The target is the LytTr DNA-binding region from Gemmatirosa kalamazoonensis: MYDPGTHFVMLHVEEIDWIEAAASYVRVHARDRVFVLRGTMSALEQRLDLRQFARIHRSTIVNVDRVREIRPERHGDYDIVLADGRTLRLGRAYRETLLGR

The starting antibody Fv, numbered sequentially along each chain: VH: QVHLVQSGSELKKPGASVKVSCKASGYTSNDDSVKWVRQAPGQGLEWMGWINTDTGEPAYAQGFTGRFVFSLDTSVDTAFLEISSLKTEDTGIYYCATTEAILKGNTIQRIPFPIVWGRGTLVTVSS VL: QSVLTQPPSASGTPGQSVNISCSGSSSNIGSNYVYWYQQLPGTAPKLLIYRNNNRLSGVPDRFSGSKSDTSASLAISGLRSEDEADYYCATYDSSLGAALFGGGTKLTVL

The two are predicted to dock like this:
Amino acid sequence: MYDPGTHFVMLHVEEIDWIEAAASYVRVHARDRVFVLRGTMSALEQRLDLRQFARIHRSTIVNVDRVREIRPERHGDYDIVLADGRTLRLGRAYRETLLGR
Amino acid sequence: QVHLVQSGSELKKPGASVKVSCKASGYTSNDDSVKWVRQAPGQGLEWMGWINTDTGEPAYAQGFTGRFVFSLDTSVDTAFLEISSLKTEDTGIYYCATTEAILKGNTIQRIPFPIVWGRGTLVTVSS
Amino acid sequence: QSVLTQPPSASGTPGQSVNISCSGSSSNIGSNYVYWYQQLPGTAPKLLIYRNNNRLSGVPDRFSGSKSDTSASLAISGLRSEDEADYYCATYDSSLGAALFGGGTKLTVL
Repeated sequence: MYDPGTHFVMLHVEEIDWIEAAASYVRVHARDRVFVLRGTMSALEQRLDLRQFARIHRSTIVNVDRVREIRPERHGDYDIVLADGRTLRLGRAYRETLLGR
Repeated sequence: QVHLVQSGSELKKPGASVKVSCKASGYTSNDDSVKWVRQAPGQGLEWMGWINTDTGEPAYAQGFTGRFVFSLDTSVDTAFLEISSLKTEDTGIYYCATTEAILKGNTIQRIPFPIVWGRGTLVTVSS
Repeated sequence: QSVLTQPPSASGTPGQSVNISCSGSSSNIGSNYVYWYQQLPGTAPKLLIYRNNNRLSGVPDRFSGSKSDTSASLAISGLRSEDEADYYCATYDSSLGAALFGGGTKLTVL
């Protein structure tokens, strides 16, 4: 029986929807796939194209091409709605990474 | 910190059973597996098999289809290896391992061979 | 006994180069990517080389892998005492439907 977890998978970074922190790892979301990489959000942010990716929270990076809506919330907060309907929080310290575009 | 944390060493008599745990710290990839690898004292590495972390279905390499059972408890992100009717030749170090994705250039790649390894659990079976 | 055959031992002096061979068949090395692991004494294996000749991040560039036909080789240049370890090749065998480790090579740095 072939081990399905040992299939080689290659994903171009442009296929990424969003990325979240998970302890000493980051979780990369592309449609229904999740890839776990060792590293920090800051280190990953330095390796990604900032024209295509924006850090929107201490724990979240989003592919700007996947953003459908930037929804105002209470107290000057914003929610980021992705093309698939997922809602992410835009941290106050990170407003300019996305809104200043 | 190490992503996979294995339970401590075990000293057993022939005929007993042992259950080795392998706890994942943090989140795991979907459609992945935990691999189990044995290493007898002074010997090489042996693939024992794997368990799919999504379905819980185990697969065993030839020679490991009898007394060896892989299982999961997903509520605590832990894989288990149970060995029944222990024999002295079961003495060795038992590793759990899984893959990890890497970023290389403009691609995310999941390498189909283990990158993340537990530190190993020594099981000693002695009369 | 191992389907993937490695010499049981290899040696070199500091600063020299050494090659560790891994011989297989068309159903394993001939058809599938080769991986190389280093196992330092008392530790878990560490992946060095993936997909025949790619170094994992953090692996010194004095380690290199190659493959020709049904054989693979791990080359270590500029040998250092900390390179003293066991080395294993690994690959998938399409005929067996299973992953394989080579028998391992104990590298001694004299």

All structures and outcomes here are computer predictions, untested by experiment.

Consider heavy A101V in CDR-H3, where alanine packs against target Phe35 and Leu37 and forms a backbone hydrogen bond with Val36. Does it raise, lower or preserve binding? It lowers predicted binding. Valine keeps the packing but loses the hydrogen bond, perhaps because its branched side chain holds the backbones apart.

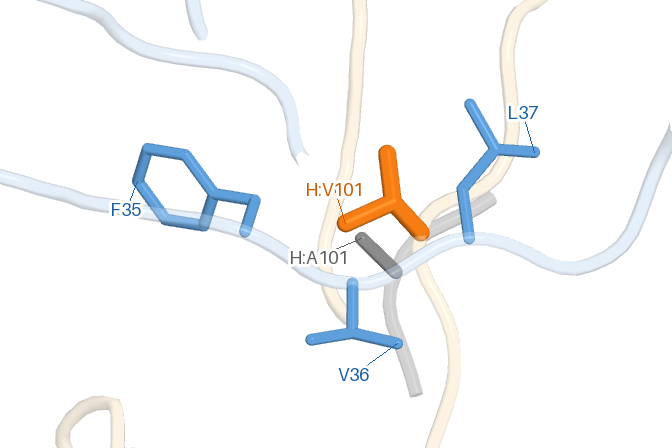
Heavy A101V beside target Phe35, Val36 and Leu37, with the old side chain gray, the new one orange and the target blue. The close-ups each come from a single predicted structure, whose polar contacts are dashed; the text follows the consensus of the predictions, so the two can differ.

Heavy Tyr27 in CDR-H1 rests against target Ala22 and Arg27. Could Y27N boost binding? No, predicted binding falls sharply. The variant finds no reliable placement, suggesting that a small amide cannot replace the ring's broad packing surface.

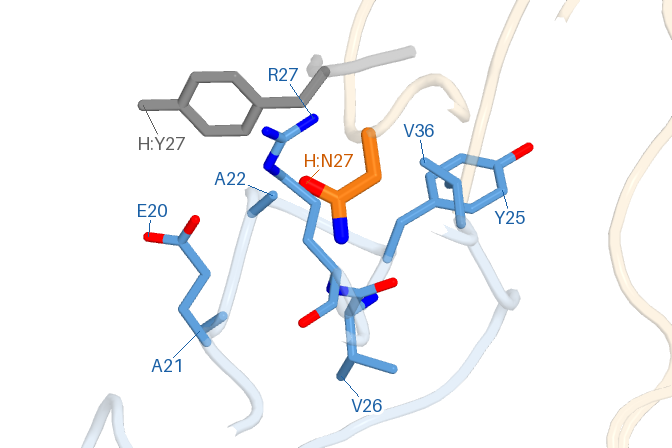
Heavy Y27N, overlaid on the earlier pose, near target Ala22, Tyr25 and Arg27.

Heavy Thr107 in CDR-H3 touches target Met10 and His12. Is T107R a good or bad idea? A bad one, with a large predicted loss. The complex cannot be modelled with confidence; a long, charged side chain may be hard to accommodate here.

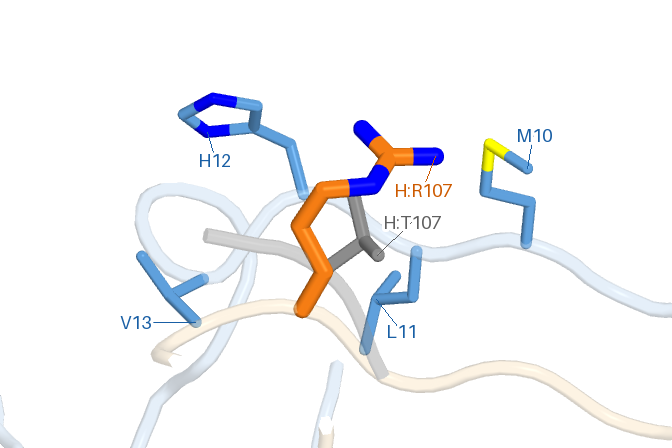
Heavy T107R, overlaid on the earlier pose, near target Met10 and His12.

True or false: heavy D32Y, replacing a CDR-H1 aspartate with no stable target contact, strengthens binding? False; predicted binding is essentially unchanged. Tyrosine finds no lasting partner either, and a few contacts lost elsewhere appear to cost little. The starting design stays.

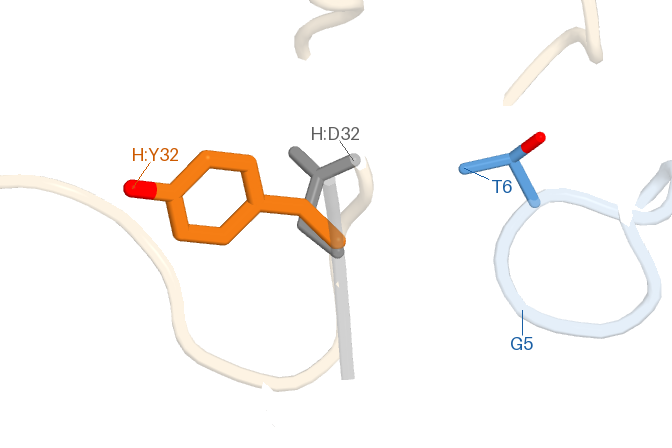
Heavy D32Y near target Gly5 and Thr6.

Heavy Gln109 in CDR-H3 lies against target Phe8 and Met10. Does Q109M make binding tighter, looser or the same? About the same in the model, so it is not kept. Methionine touches the same pair, suggesting that the packing does not depend on glutamine's amide.

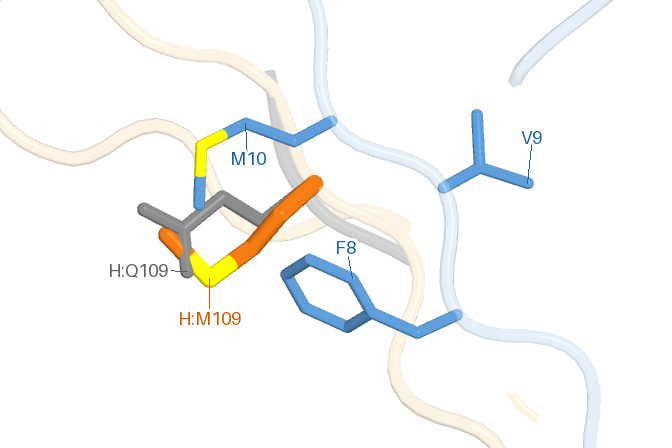
Heavy Q109M beside target Phe8, Val9 and Met10.

Consider heavy D32R, which reverses the charge of that unengaged aspartate. Does binding rise, fall or hold? It is predicted to fall. Arginine only grazes target Pro4, and the contacts do not explain the loss. Since tyrosine is tolerated, the positive charge may matter more than bulk.

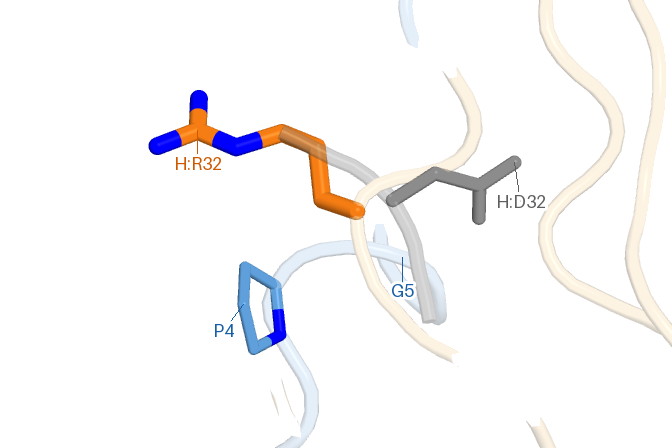
Heavy D32R near target Pro4 and Gly5.

Light Tyr92 in CDR-L3 just brushes target Tyr2. Could Y92T boost binding? No, predicted binding stays level, and the replacement is not kept. Threonine packs against target Thr6 instead, apparently trading one minor contact for another.

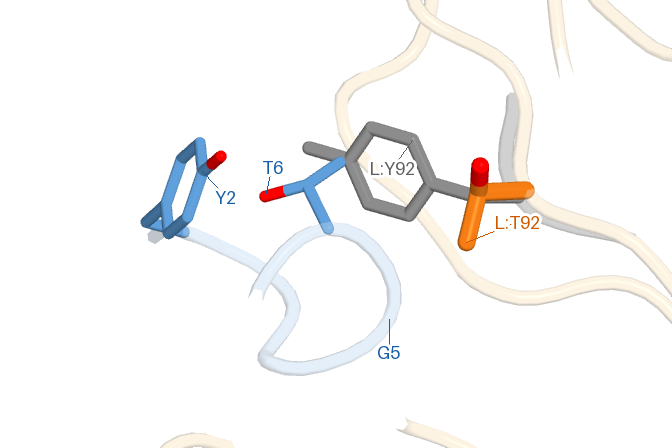
Light Y92T near target Tyr2, Gly5 and Thr6.

Heavy Ile111 in CDR-H3 packs against target Phe8. Is I111P a good or bad idea? A good one: predicted affinity rises, and this becomes the best design so far. Proline keeps the Phe8 contact and adds none. Its ring restricts the backbone and, next to heavy Pro112, may hold the loop in its binding shape.

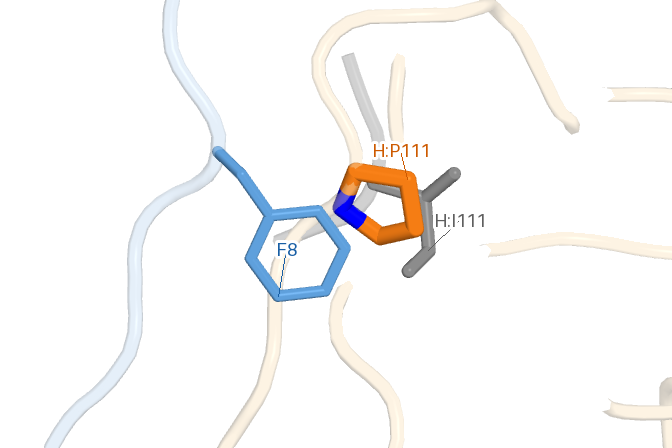
Heavy I111P beside target Phe8.

Heavy Asn30 in CDR-H1 hydrogen-bonds to the backbone of target Asp32 and Val34 and touches Arg33 and Val34. True or false: adding N30W strengthens binding? False; modelled binding weakens. Tryptophan makes no lasting contact, and heavy Ser29 loses its bond to target Val36. This exposed backbone seems better suited to a small polar partner.

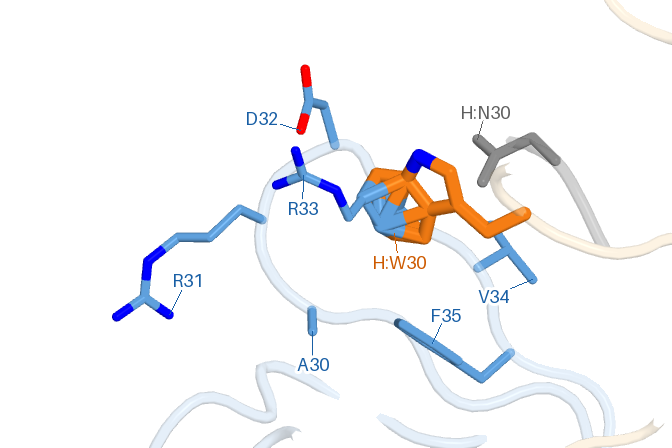
Heavy N30W near target Asp32, Arg33 and Val34.

Heavy Ile108 in CDR-H3 pairs its backbone with target Leu11 and nestles among Leu11, Ile16 and Phe35. Is binding tighter, looser or the same with I108Q? Far looser, by prediction. No dependable pose emerges, probably because a polar amide finds few hydrogen-bond partners in this hydrophobic patch.

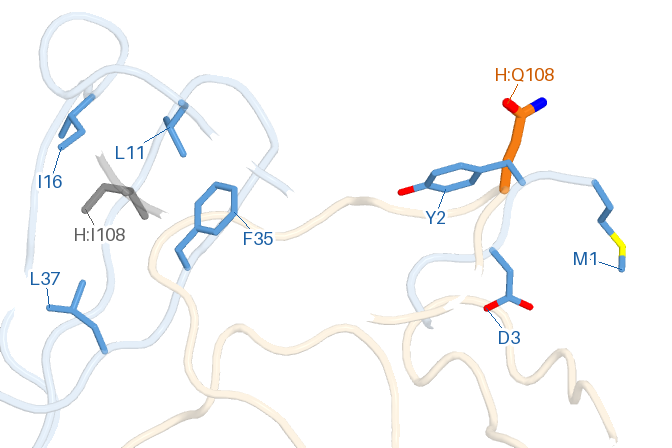
Heavy I108Q, overlaid on the earlier pose, near target Leu11, Ile16, Phe35 and Leu37.

Consider heavy A59K in CDR-H2, where alanine has no consistent target contact. Does it raise, lower or preserve binding? It raises predicted binding and joins I111P in the best design so far. Lysine just reaches target Asp3, so charge attraction may help, though no salt bridge appears. Heavy Trp50 gains contact with target Gly5 and light Arg51 with Met10, while heavy Ser29 and Asn30 each lose a hydrogen bond.

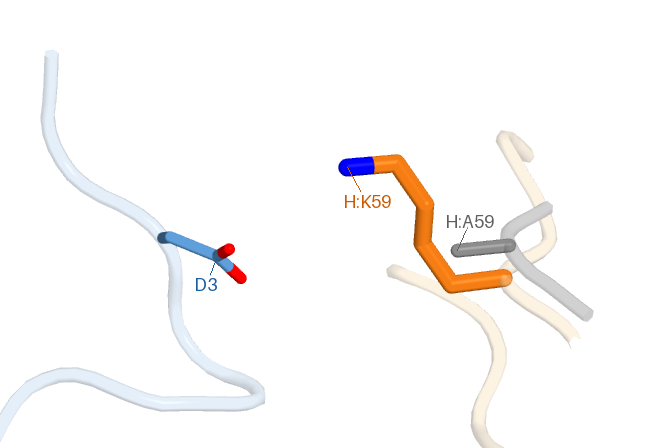
Heavy A59K near target Asp3.

Heavy Pro112 in CDR-H3 sits against target Thr6, His7 and Phe8. Could P112N boost binding? No, predicted binding drops steeply. Asparagine touches Thr6 and His7 and hydrogen-bonds to the Thr6 backbone, but both it and light Tyr50 lose hold of Phe8. Proline's fixed shape may organize this corner.

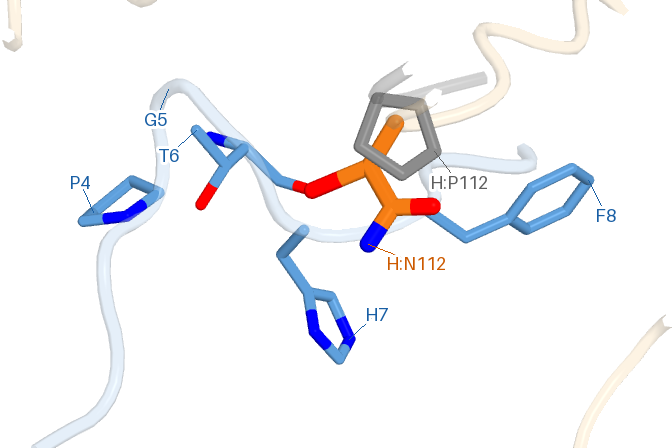
Heavy P112N beside target Thr6, His7 and Phe8.

Heavy Ser33 in CDR-H1 now touches target Pro4. Is S33N a good or bad idea? A bad one; predicted binding falls a long way. Asparagine hydrogen-bonds to target Asp3 and touches Thr6, but the Pro4 contact goes, as do those of heavy Trp50 with Gly5, light Tyr50 with Phe8 and light Arg51 with Met10. The larger side chain may displace the target's N-terminal loop.

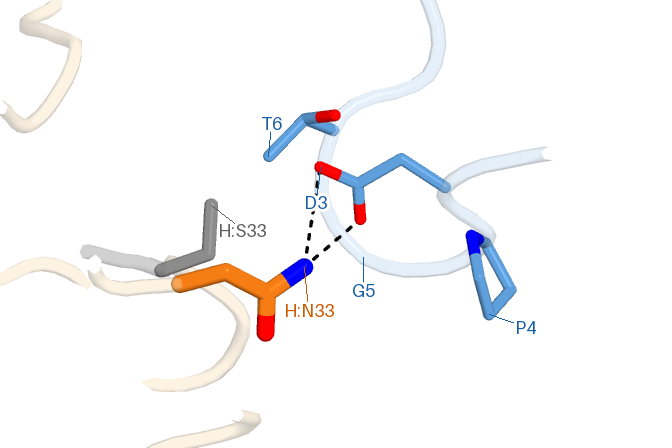
Heavy S33N beside target Asp3, Pro4, Gly5 and Thr6.

True or false: heavy S33D, replacing the same serine against target Pro4, strengthens binding? False; predicted binding is much weaker. The model settles on no clear arrangement. Aspartate is about as large as asparagine, so crowding could explain both results, with repulsion from target Asp3 a possible extra cost.

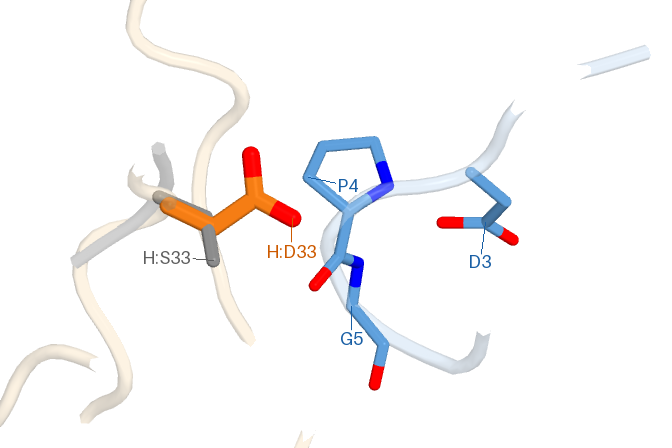
Heavy S33D, overlaid on the earlier pose, near target Asp3, Pro4 and Gly5.

In the best design so far, heavy Thr107 touches only target Met10. Does T107R make binding tighter, looser or the same in this setting? Looser in the model, though the drop is smaller than before. Arginine packs against Met10 and His12 and hydrogen-bonds to His12, while light Arg51 loses Met10. The two arginines may compete for space, but the cause is uncertain.

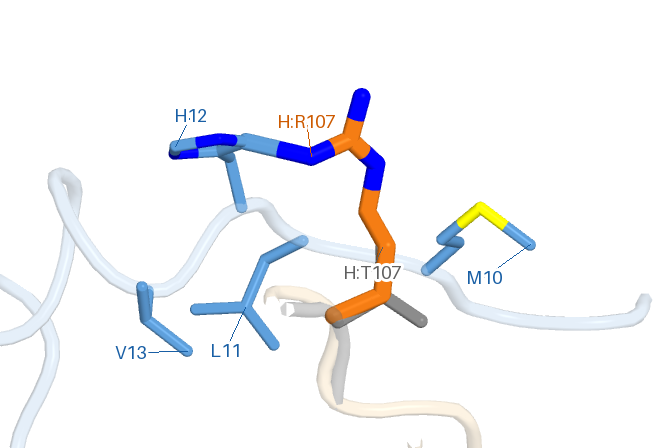
Heavy T107R beside target Met10 and His12.

Consider heavy P112V, a nonpolar replacement for the proline against target Thr6, His7 and Phe8. Does binding rise, fall or hold? It is predicted to fall sharply. Valine retains all three contacts, yet light Tyr33 and Tyr50 both lose Phe8. Together with the asparagine variant, this suggests that proline's geometry helps seat Phe8 against the light chain.

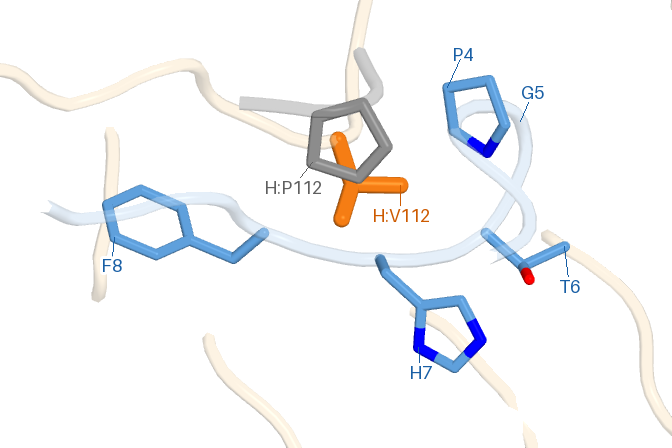
Heavy P112V beside target Thr6, His7 and Phe8.

Heavy Ala101 still touches target Phe35 and Leu37 and pairs its backbone with Val36. Could A101P boost binding? No, predicted binding declines. Proline packs against all three but, lacking a backbone NH, cannot donate a hydrogen bond. The Val36 bond disappears, as with valine, and new bonds from heavy Ser29 and Asn30 apparently do not compensate.

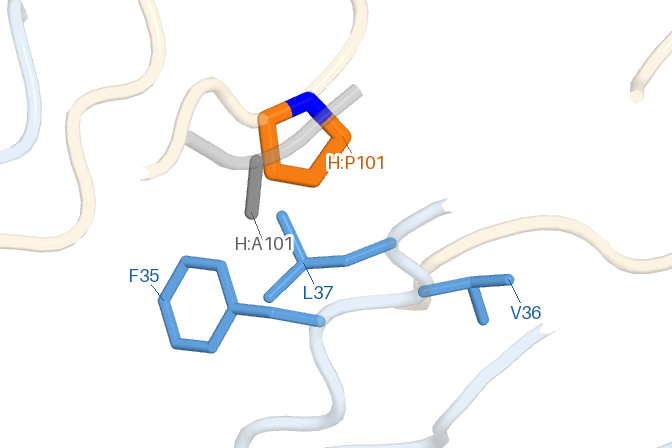
Heavy A101P beside target Phe35, Val36 and Leu37.

The best design overall carries heavy I111P and A59K. It is predicted to bind far better than the start, with moderate confidence in its modelled interface: VH: QVHLVQSGSELKKPGASVKVSCKASGYTSNDDSVKWVRQAPGQGLEWMGWINTDTGEPKYAQGFTGRFVFSLDTSVDTAFLEISSLKTEDTGIYYCATTEAILKGNTIQRPPFPIVWGRGTLVTVSS VL: QSVLTQPPSASGTPGQSVNISCSGSSSNIGSNYVYWYQQLPGTAPKLLIYRNNNRLSGVPDRFSGSKSDTSASLAISGLRSEDEADYYCATYDSSLGAALFGGGTKLTVL

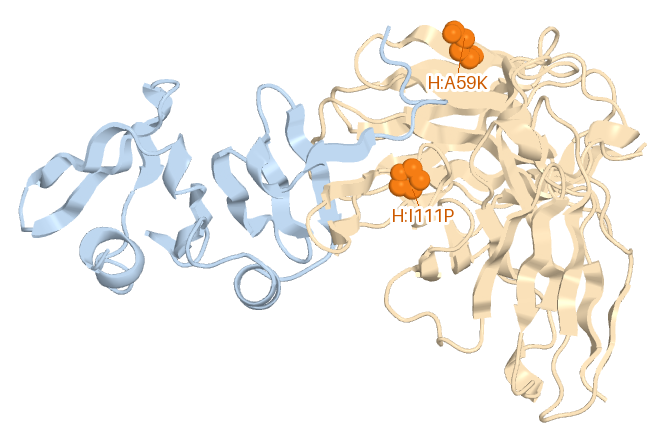
The final complex, with the target pale blue, the binder pale orange and the changed side chains as orange spheres.

The predictions favor a binder whose CDR-H3 backbone pairs with the target's, through heavy Ala101 to Val36, Asn106 to Val13, Ile108 to Leu11 and Arg110 to Val9. Heavy 101 does best as alanine, 107 as a compact threonine and 108 as a hydrophobic residue facing target Leu11, Ile16 and Phe35, while 109 accepts glutamine or methionine. Heavy Glu100 forms a salt bridge with target Arg38, though its importance is untested.

Around target Phe8, the predictions favor prolines at heavy 111 and 112, supported by light Tyr33, Tyr50 and Arg51. Elsewhere they prefer tyrosine at heavy 27, a small polar residue at heavy 30, little bulk at heavy 33 beside target Pro4, and lysine at heavy 59 near target Asp3.

They argue against a polar side chain in the hydrophobic patch, arginine at heavy 32 or 107, and any replacement that breaks the backbone pairing or unsettles the packing around Phe8, even when it brings a new hydrogen bond.